The target is an N-acetyltransferase domain-containing protein.

Target sequence: MLQRVEHLEIDPIKKVLKHATGPSEASLLKAVSMYKNDQAVLYKYGNKGCIGIALNHTNRARMCHIAVDEKYRNQGIALQMIKEIIRKYELTYIEAETDTEAVGFYKKCKFKIKSLGEKHPGVERFHCYLENEQLKSM

Starting minibinder sequence: MEPEEVLRELEEMGVLPEVLAFARVAIARRKSLAAIRVAGKVLQKKLRSGMDPDEAARKVYIDYLGDEETADRFVREVKEEAAR

A model of the two together, with the target as the first chain:
């Protein structure tokens, strides 16, 4: 179901990826450069969603970006993409860092959540991860 | 973590020689060891199911390691490596 994005610069999925980058065009271009230079790999789920991951170790991944087109949200697409990545790479660990607005999604997906505190007043960050037995059940 | 560990894991599984050739070419092309490890296992399964070796290698390469644009070159290199 997931398809590796070969040419992100011209792929319609780039507009969906933009939901997961910073607000500026520079932030989107930085993300595009990251995938172009193989610093991470980007997968798409049709034109509905995408997930980008860094694979610095054989069984561990960091989610760099995850986004679902607003028209298709709340249909389990983000969770499905995560499950497919876990199976595809036989992961024993997957992690993400997120904010107060998105942490509820990770809680619902049974990620372990650790607050990283407020790096700026009012801006709390969270380390979210799945490991070992939880990954095998997905 | 090391290329040799990935090759040894595949060897210990008893994979077909083409799978080892596939992995060696991917290592030489500096592909992700994580991707090579699982790609090799998937390739072995496709070959055991009777899929044409060139078709299987092409599909696995595109899915894990590269793109359609470079796939024919990669498959050719795997065939050359397997013939050595």
């Amino acid at each position: 179901m997931l398809q590796r994005v070969e040419h992100l610069e011209i792929d319609p999925i780039k507009k969906v990826l933009k939901h997961a980058t910073g607000p500026s065009e520079a932030s989107l271009l930085k993300a595009v450069s990251m995938y172009k230079n193989d610093q991470a790999v980007l997968y798409k789920y049709g034109n509905k969603g995408c997930i980008g991951i860094a694979l610095n170790h054989t069984n561990r991944a960091r989610m760099c970006h995850i986004a679902v087109d607003e028209k298709y949200r709340n249909q389990g697409i983000a969770l499905q993409m995560i499950k497919e990545i876990i199976r595809k790479y036989e992961l024993t660990y997957i992690e993400a860092e997120t904010d107060t607005e998105a942490v509820g999604f990770y809680k619902k997906c049974k990620f372990k959540i650790k607050s990283l505190g407020e790096k700026h007043p009012g801006v709390e960050r969270f380390h979210c991860y799945l490991e070992n037995e939880q990954l095998k059940s997905m | 973590m090391e290329p040799e560990e990935v090759l040894r894991e595949l060897e210990e599984m008893g994979v077909l020689p083409e799978v080892l050739a596939f992995a060696r070419v991917a290592i030489a092309r500096r592909k992700s060891l994580a991707a090579i490890r699982v790609a090799g296992k998937v390739l072995q399964k496709k070959l055991r199911s009777g899929m044409d070796p060139d078709e299987a290698a092409r599909k696995v390469y595109i899915d894990y390691l590269g793109d359609e644009e470079t796939a024919d070159r990669f498959v050719r290199e795997v065939k050359e490596e397997a013939a050595r």

All structures and binding effects here are computed predictions, and experiments might show something different.

The first step combines K41N in binder helix 3 with Y64E in helix 4. Initially, K41 forms a salt bridge with target E90, and Y64 rests against target K88 and Y89. The pair is predicted to impair binding. The variant cannot be placed reliably on the target. Losing either the positive charge or the aromatic ring could be responsible, and the starting design remains the parent sequence.

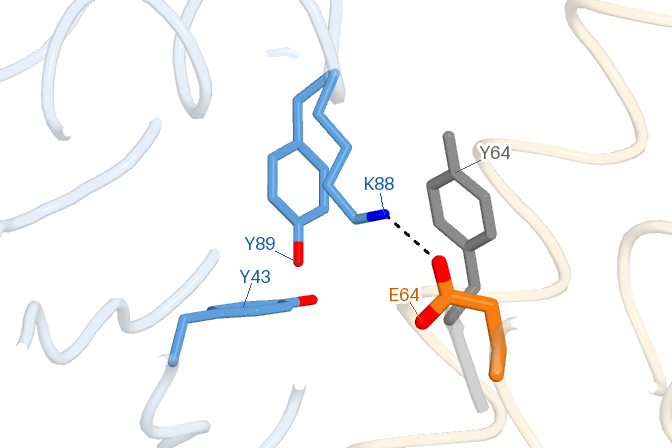
Y64E near target Y43, K88 and Y89, with the old side chain gray, the new one orange and target residues blue. In every panel, a dashed line is a polar contact in that particular model; the discussion ignores those that don't recur across predictions.

Step 2 makes the replacement V38L in helix 3, where the binder's valine contacts target Y89. The modelled interaction gets weaker. No dependable pose emerges, but the longer leucine may fit poorly where a compact valine sits.

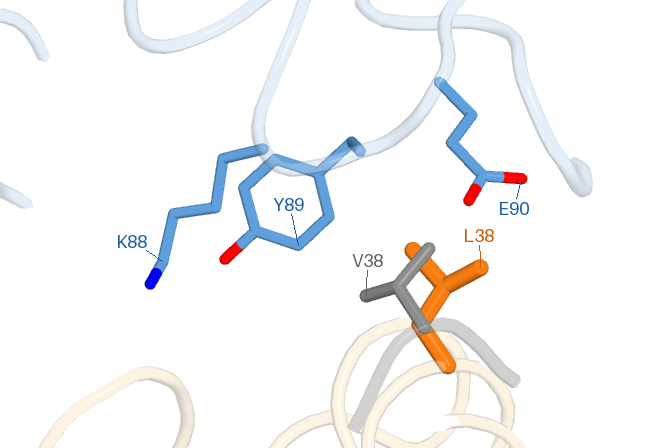
V38L beside target K88, Y89 and E90.

Step 3, R37L, replaces a helix 3 arginine that lies against target T58 and forms a salt bridge with target E90. Predicted binding is reduced. The new contacts are uncertain, although leucine's inability to pair with a carboxylate is a plausible cause.

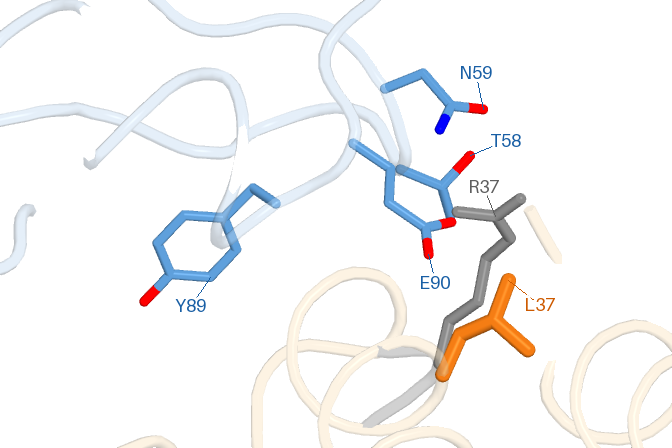
R37L laid onto the parent's pose, with target T58, N59, Y89 and E90.

Step 4 pairs V38L with Y64F. Both original binder residues touch target Y89, and Y64 also touches target K88. The variant is expected to be a weaker binder. Its placement is unresolved, and since V38L is unfavorable alone, the effect of removing the tyrosine hydroxyl remains unclear.

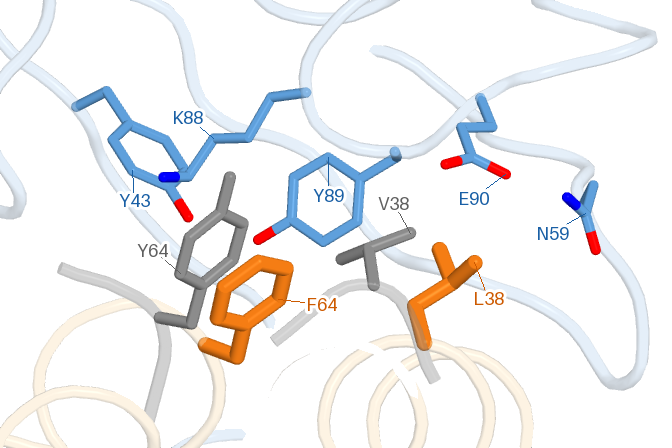
V38L and Y64F with target Y43, N59, K88, Y89 and E90.

Step 5 introduces E68H in binder helix 5, where the glutamate lies close to the like charge of target E6. The replacement is predicted to improve binding. H68 rests against E6 and hydrogen bonds to it, so the gain probably comes from exchanging repulsion for a polar contact. Binder E69 gains a hydrogen bond to target H7, though its own negative charge now lies near E6. E68H enters the parent sequence.

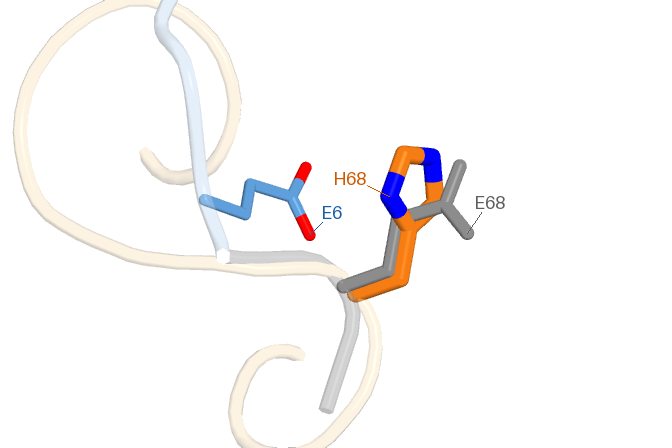
E68H next to target E6.

Step 6, L65F, alters a helix 4 leucine that only grazes target R4. The modelled interaction gets much weaker. There is no trustworthy pose, and the marginal original contact does not explain so large an effect.

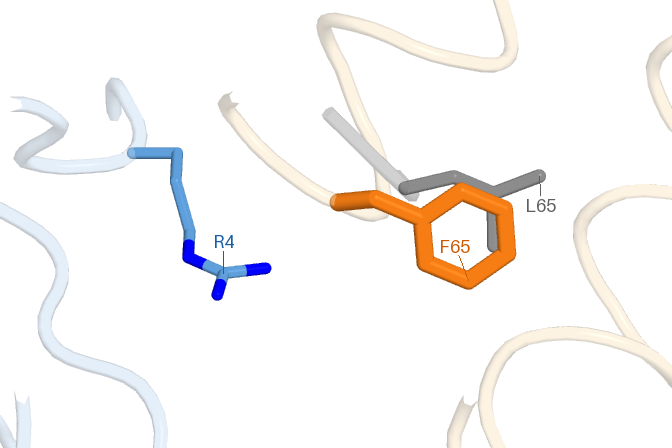
L65F next to target R4.

Step 7 tests R37D. In the current parent sequence, R37 pairs with the charge of target E90 and hydrogen bonds to the backbone of target Y89. Predicted binding is sharply reduced. The bound geometry is uncertain, but aspartate is short and negative, and probably turns attraction to E90 into repulsion.

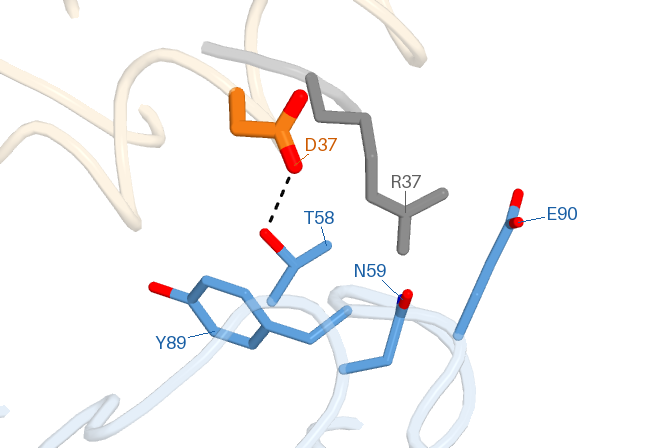
R37D with target T58, N59, Y89 and E90.

Step 8 combines R30K, at a binder loop position with no consistent target contact, and R37L, at the arginine that engages target Y89 and E90. Together they are predicted to diminish binding. No reliable complex results. Loss of the R37 salt bridge may be enough to account for this, and the role of R30K is unknown.

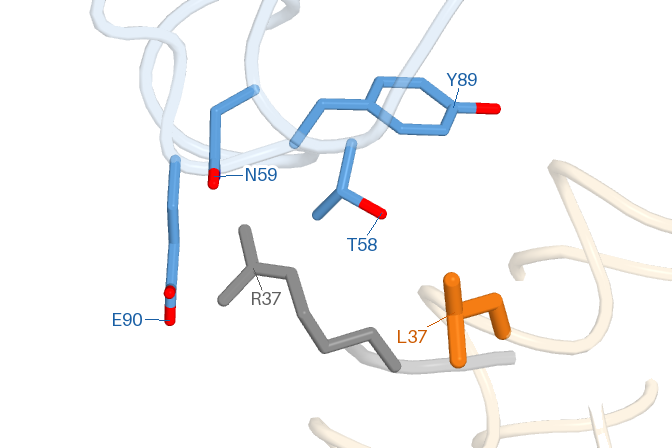
The R37L site with target T58, N59, Y89 and E90.

Step 9, V38F, puts an aromatic ring in place of the helix 3 valine that nestles against target Y89 and E90. This variant is expected to be a much weaker binder. Its contacts cannot be assigned with confidence, but the leucine and phenylalanine results together suggest limited room at this position.

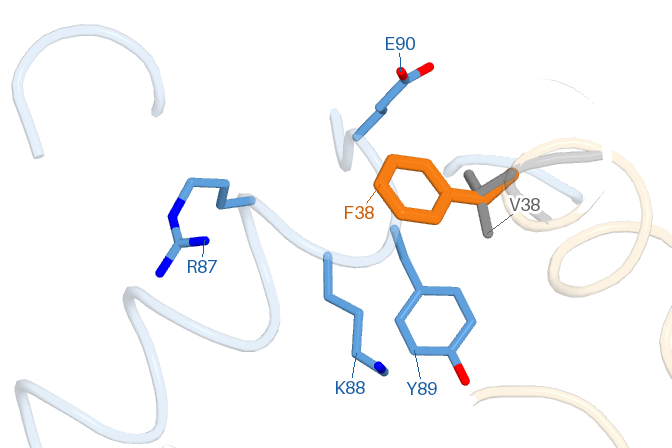
V38F superimposed on the parent's pose, with target R87, K88, Y89 and E90.

Step 10 makes L65R and D67A. Binder L65 brushes target R4, while D67, in the loop after helix 4, lies against target E6. Predicted binding is reduced. R65 forms a salt bridge with target D38, hydrogen bonds to that residue's backbone and touches target V41, and its own backbone bonds to R4. A67, however, scarcely reaches R4 and E6, and the hydrogen bonds from binder R37 to target Y89 and from binder E69 to target H7 disappear. These losses may outweigh the new contacts, though the effects of the replacements cannot be separated.

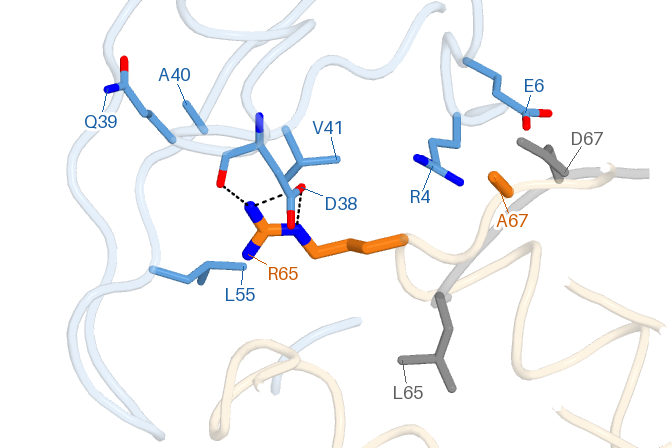
L65R and D67A among target residues including R4, E6, D38 and V41.

Step 11 couples Y64F, at the binder tyrosine resting on target K88, with H68E, at the histidine hydrogen bonded to target E6. The combination is predicted to impair binding severely. The variant has no well-defined position on the target. H68E presumably restores the repulsion from E6, and Y64F may or may not add to the loss.

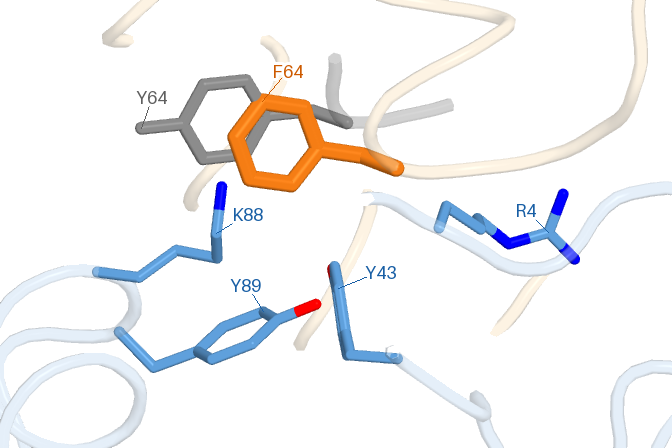
The Y64F site with target R4, Y43, K88 and Y89.

Step 12, K41G, removes the helix 3 side chain that lies along target E90 and forms a salt bridge with it. The modelled interaction gets far weaker. No dependable pose is available, but glycine offers neither charge nor side-chain packing, and it may also loosen the helix.

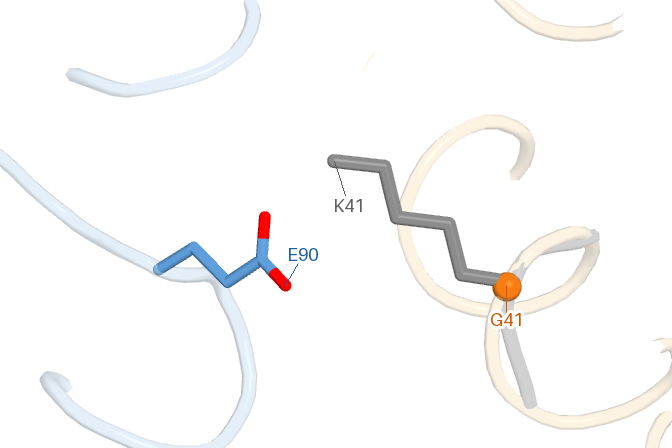
K41G laid onto the parent's pose beside target E90.

Step 13 introduces S32N in the binder loop before helix 3, where serine makes only glancing contact with target L55. It is predicted to boost binding greatly. N32 hydrogen bonds to the L55 backbone, suggesting that the longer amide side chain spans a gap that serine cannot. Meanwhile, binder R37 regains contact with target T58 and gives up its bond to the target Y89 backbone. The parent sequence now carries S32N and E68H.

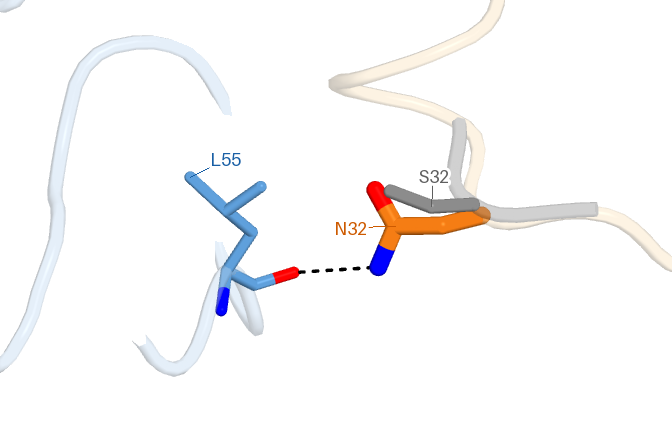
S32N next to target L55.

Step 14, D67S, changes the binder loop aspartate that sits against target E6. Predicted binding is greatly reduced. The smaller serine only skims target R4 and E6. Poorer packing may contribute, although this modest change does not fully explain the size of the effect.

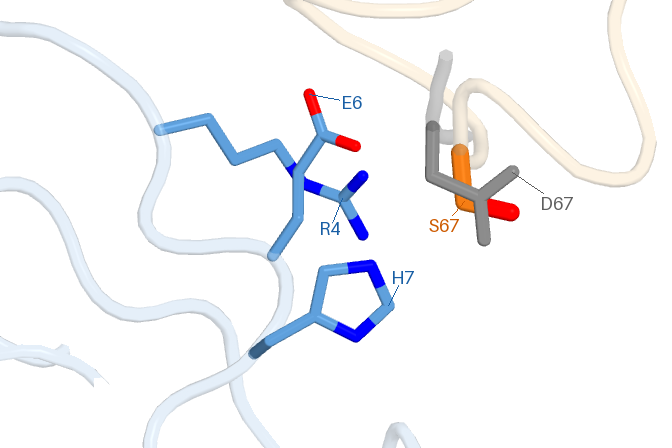
D67S with target R4, E6 and H7.

Step 15 applies R37L to the updated parent sequence, in which the arginine touches target T58 and pairs with target E90. The result is expected to be a far weaker binder. Leucine keeps the T58 contact but lacks the salt bridge, and binder K41 no longer packs against E90. Nonpolar contact with T58 therefore appears to be a poor substitute for engaging E90.

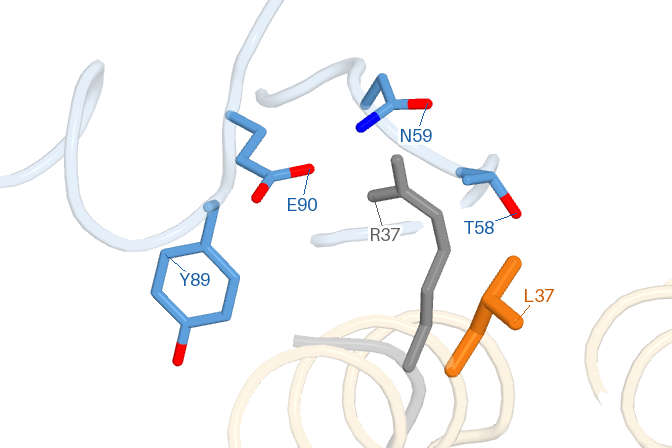
R37L beside target T58, N59, Y89 and E90.

Step 16 joins R37L and D67S, replacing the binder arginine at target T58 and E90 and the aspartate at target E6. The pair is predicted to diminish binding markedly. L37 still touches T58, S67 touches E6, and binder Y64 gains a hydrogen bond to the target K88 backbone. However, the R37 salt bridge is gone, binder K41 loses its packing and salt bridge with E90, and binder M1 leaves T58. The loss of charge pairing at E90 is a likely contributor.

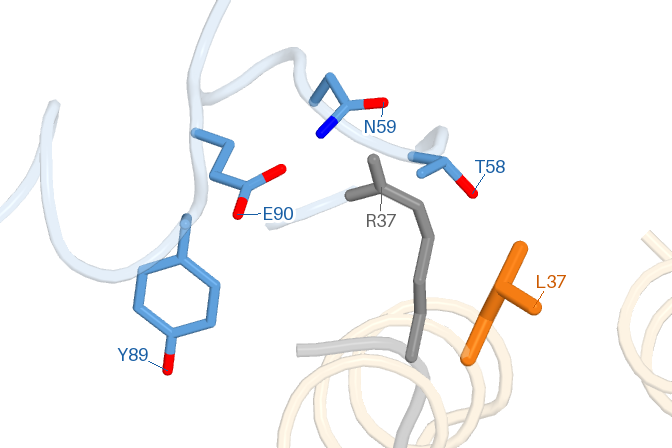
The R37L site near target T58, N59, Y89 and E90.

Step 17 joins I62W and D67S. In binder helix 4, I62 hydrogen bonds through its backbone to target R4, while D67 rests against target E6. Predicted binding is improved. The pose shifts, with W62 keeping the backbone bond and packing against R4 and E6, and S67 hydrogen bonding to target D38 through both backbone and side chain. Binder R30 now touches and hydrogen bonds to target H57, and binder M1 moves from target T58 to N59. The bond from N32 to the target L55 backbone and the contact of R37 with T58 are lost. Since D67S alone is strongly unfavorable in the same parent sequence, the broad tryptophan ring probably supports a pose in which serine finds a partner. I62W is not tested alone, and both replacements are kept.

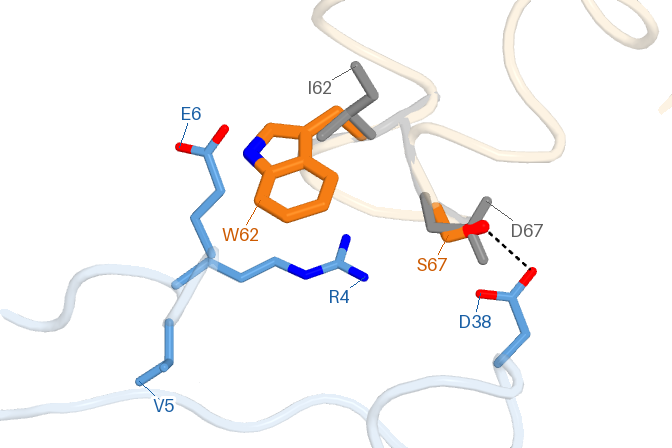
I62W and D67S with target R4, V5, E6 and D38, the old binder laid onto the new pose.

The best design in the series carries S32N, I62W, D67S and E68H, and is expected to be a much stronger binder than the starting design.

Final sequence: MEPEEVLRELEEMGVLPEVLAFARVAIARRKNLAAIRVAGKVLQKKLRSGMDPDEAARKVYWDYLGSHETADRFVREVKEEAAR

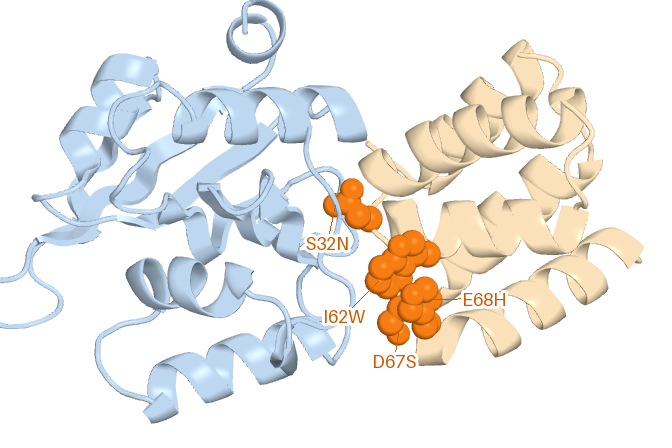
The whole final complex, with the target pale blue, the binder pale orange and side chains that differ from the start as orange spheres.

Overall, the predictions favor a binder whose helices 3 and 4 cover target K88, Y89 and E90, with long basic side chains at positions 37 and 41, a compact valine at 38 and a tyrosine at 64. In the confidently modelled final complex, binder K41 supplies the salt bridge to E90, while R37 bonds to the E90 backbone. Nearby, asparagine is favored at binder position 32, where it rests on target L55 and hydrogen bonds to the backbone of target N56, T58 and R60, with binder L33 and A34 packing against the same loop.

Around target R4, E6 and D38, the predictions favor tryptophan at binder position 62 together with serine at 67. Histidine is preferred to glutamate at 68, although that evidence comes from before the pose shifts. They argue against removing the positive charge at 37 or 41, enlarging the side chain at 38, placing phenylalanine at 65, or shrinking D67 without the accompanying tryptophan.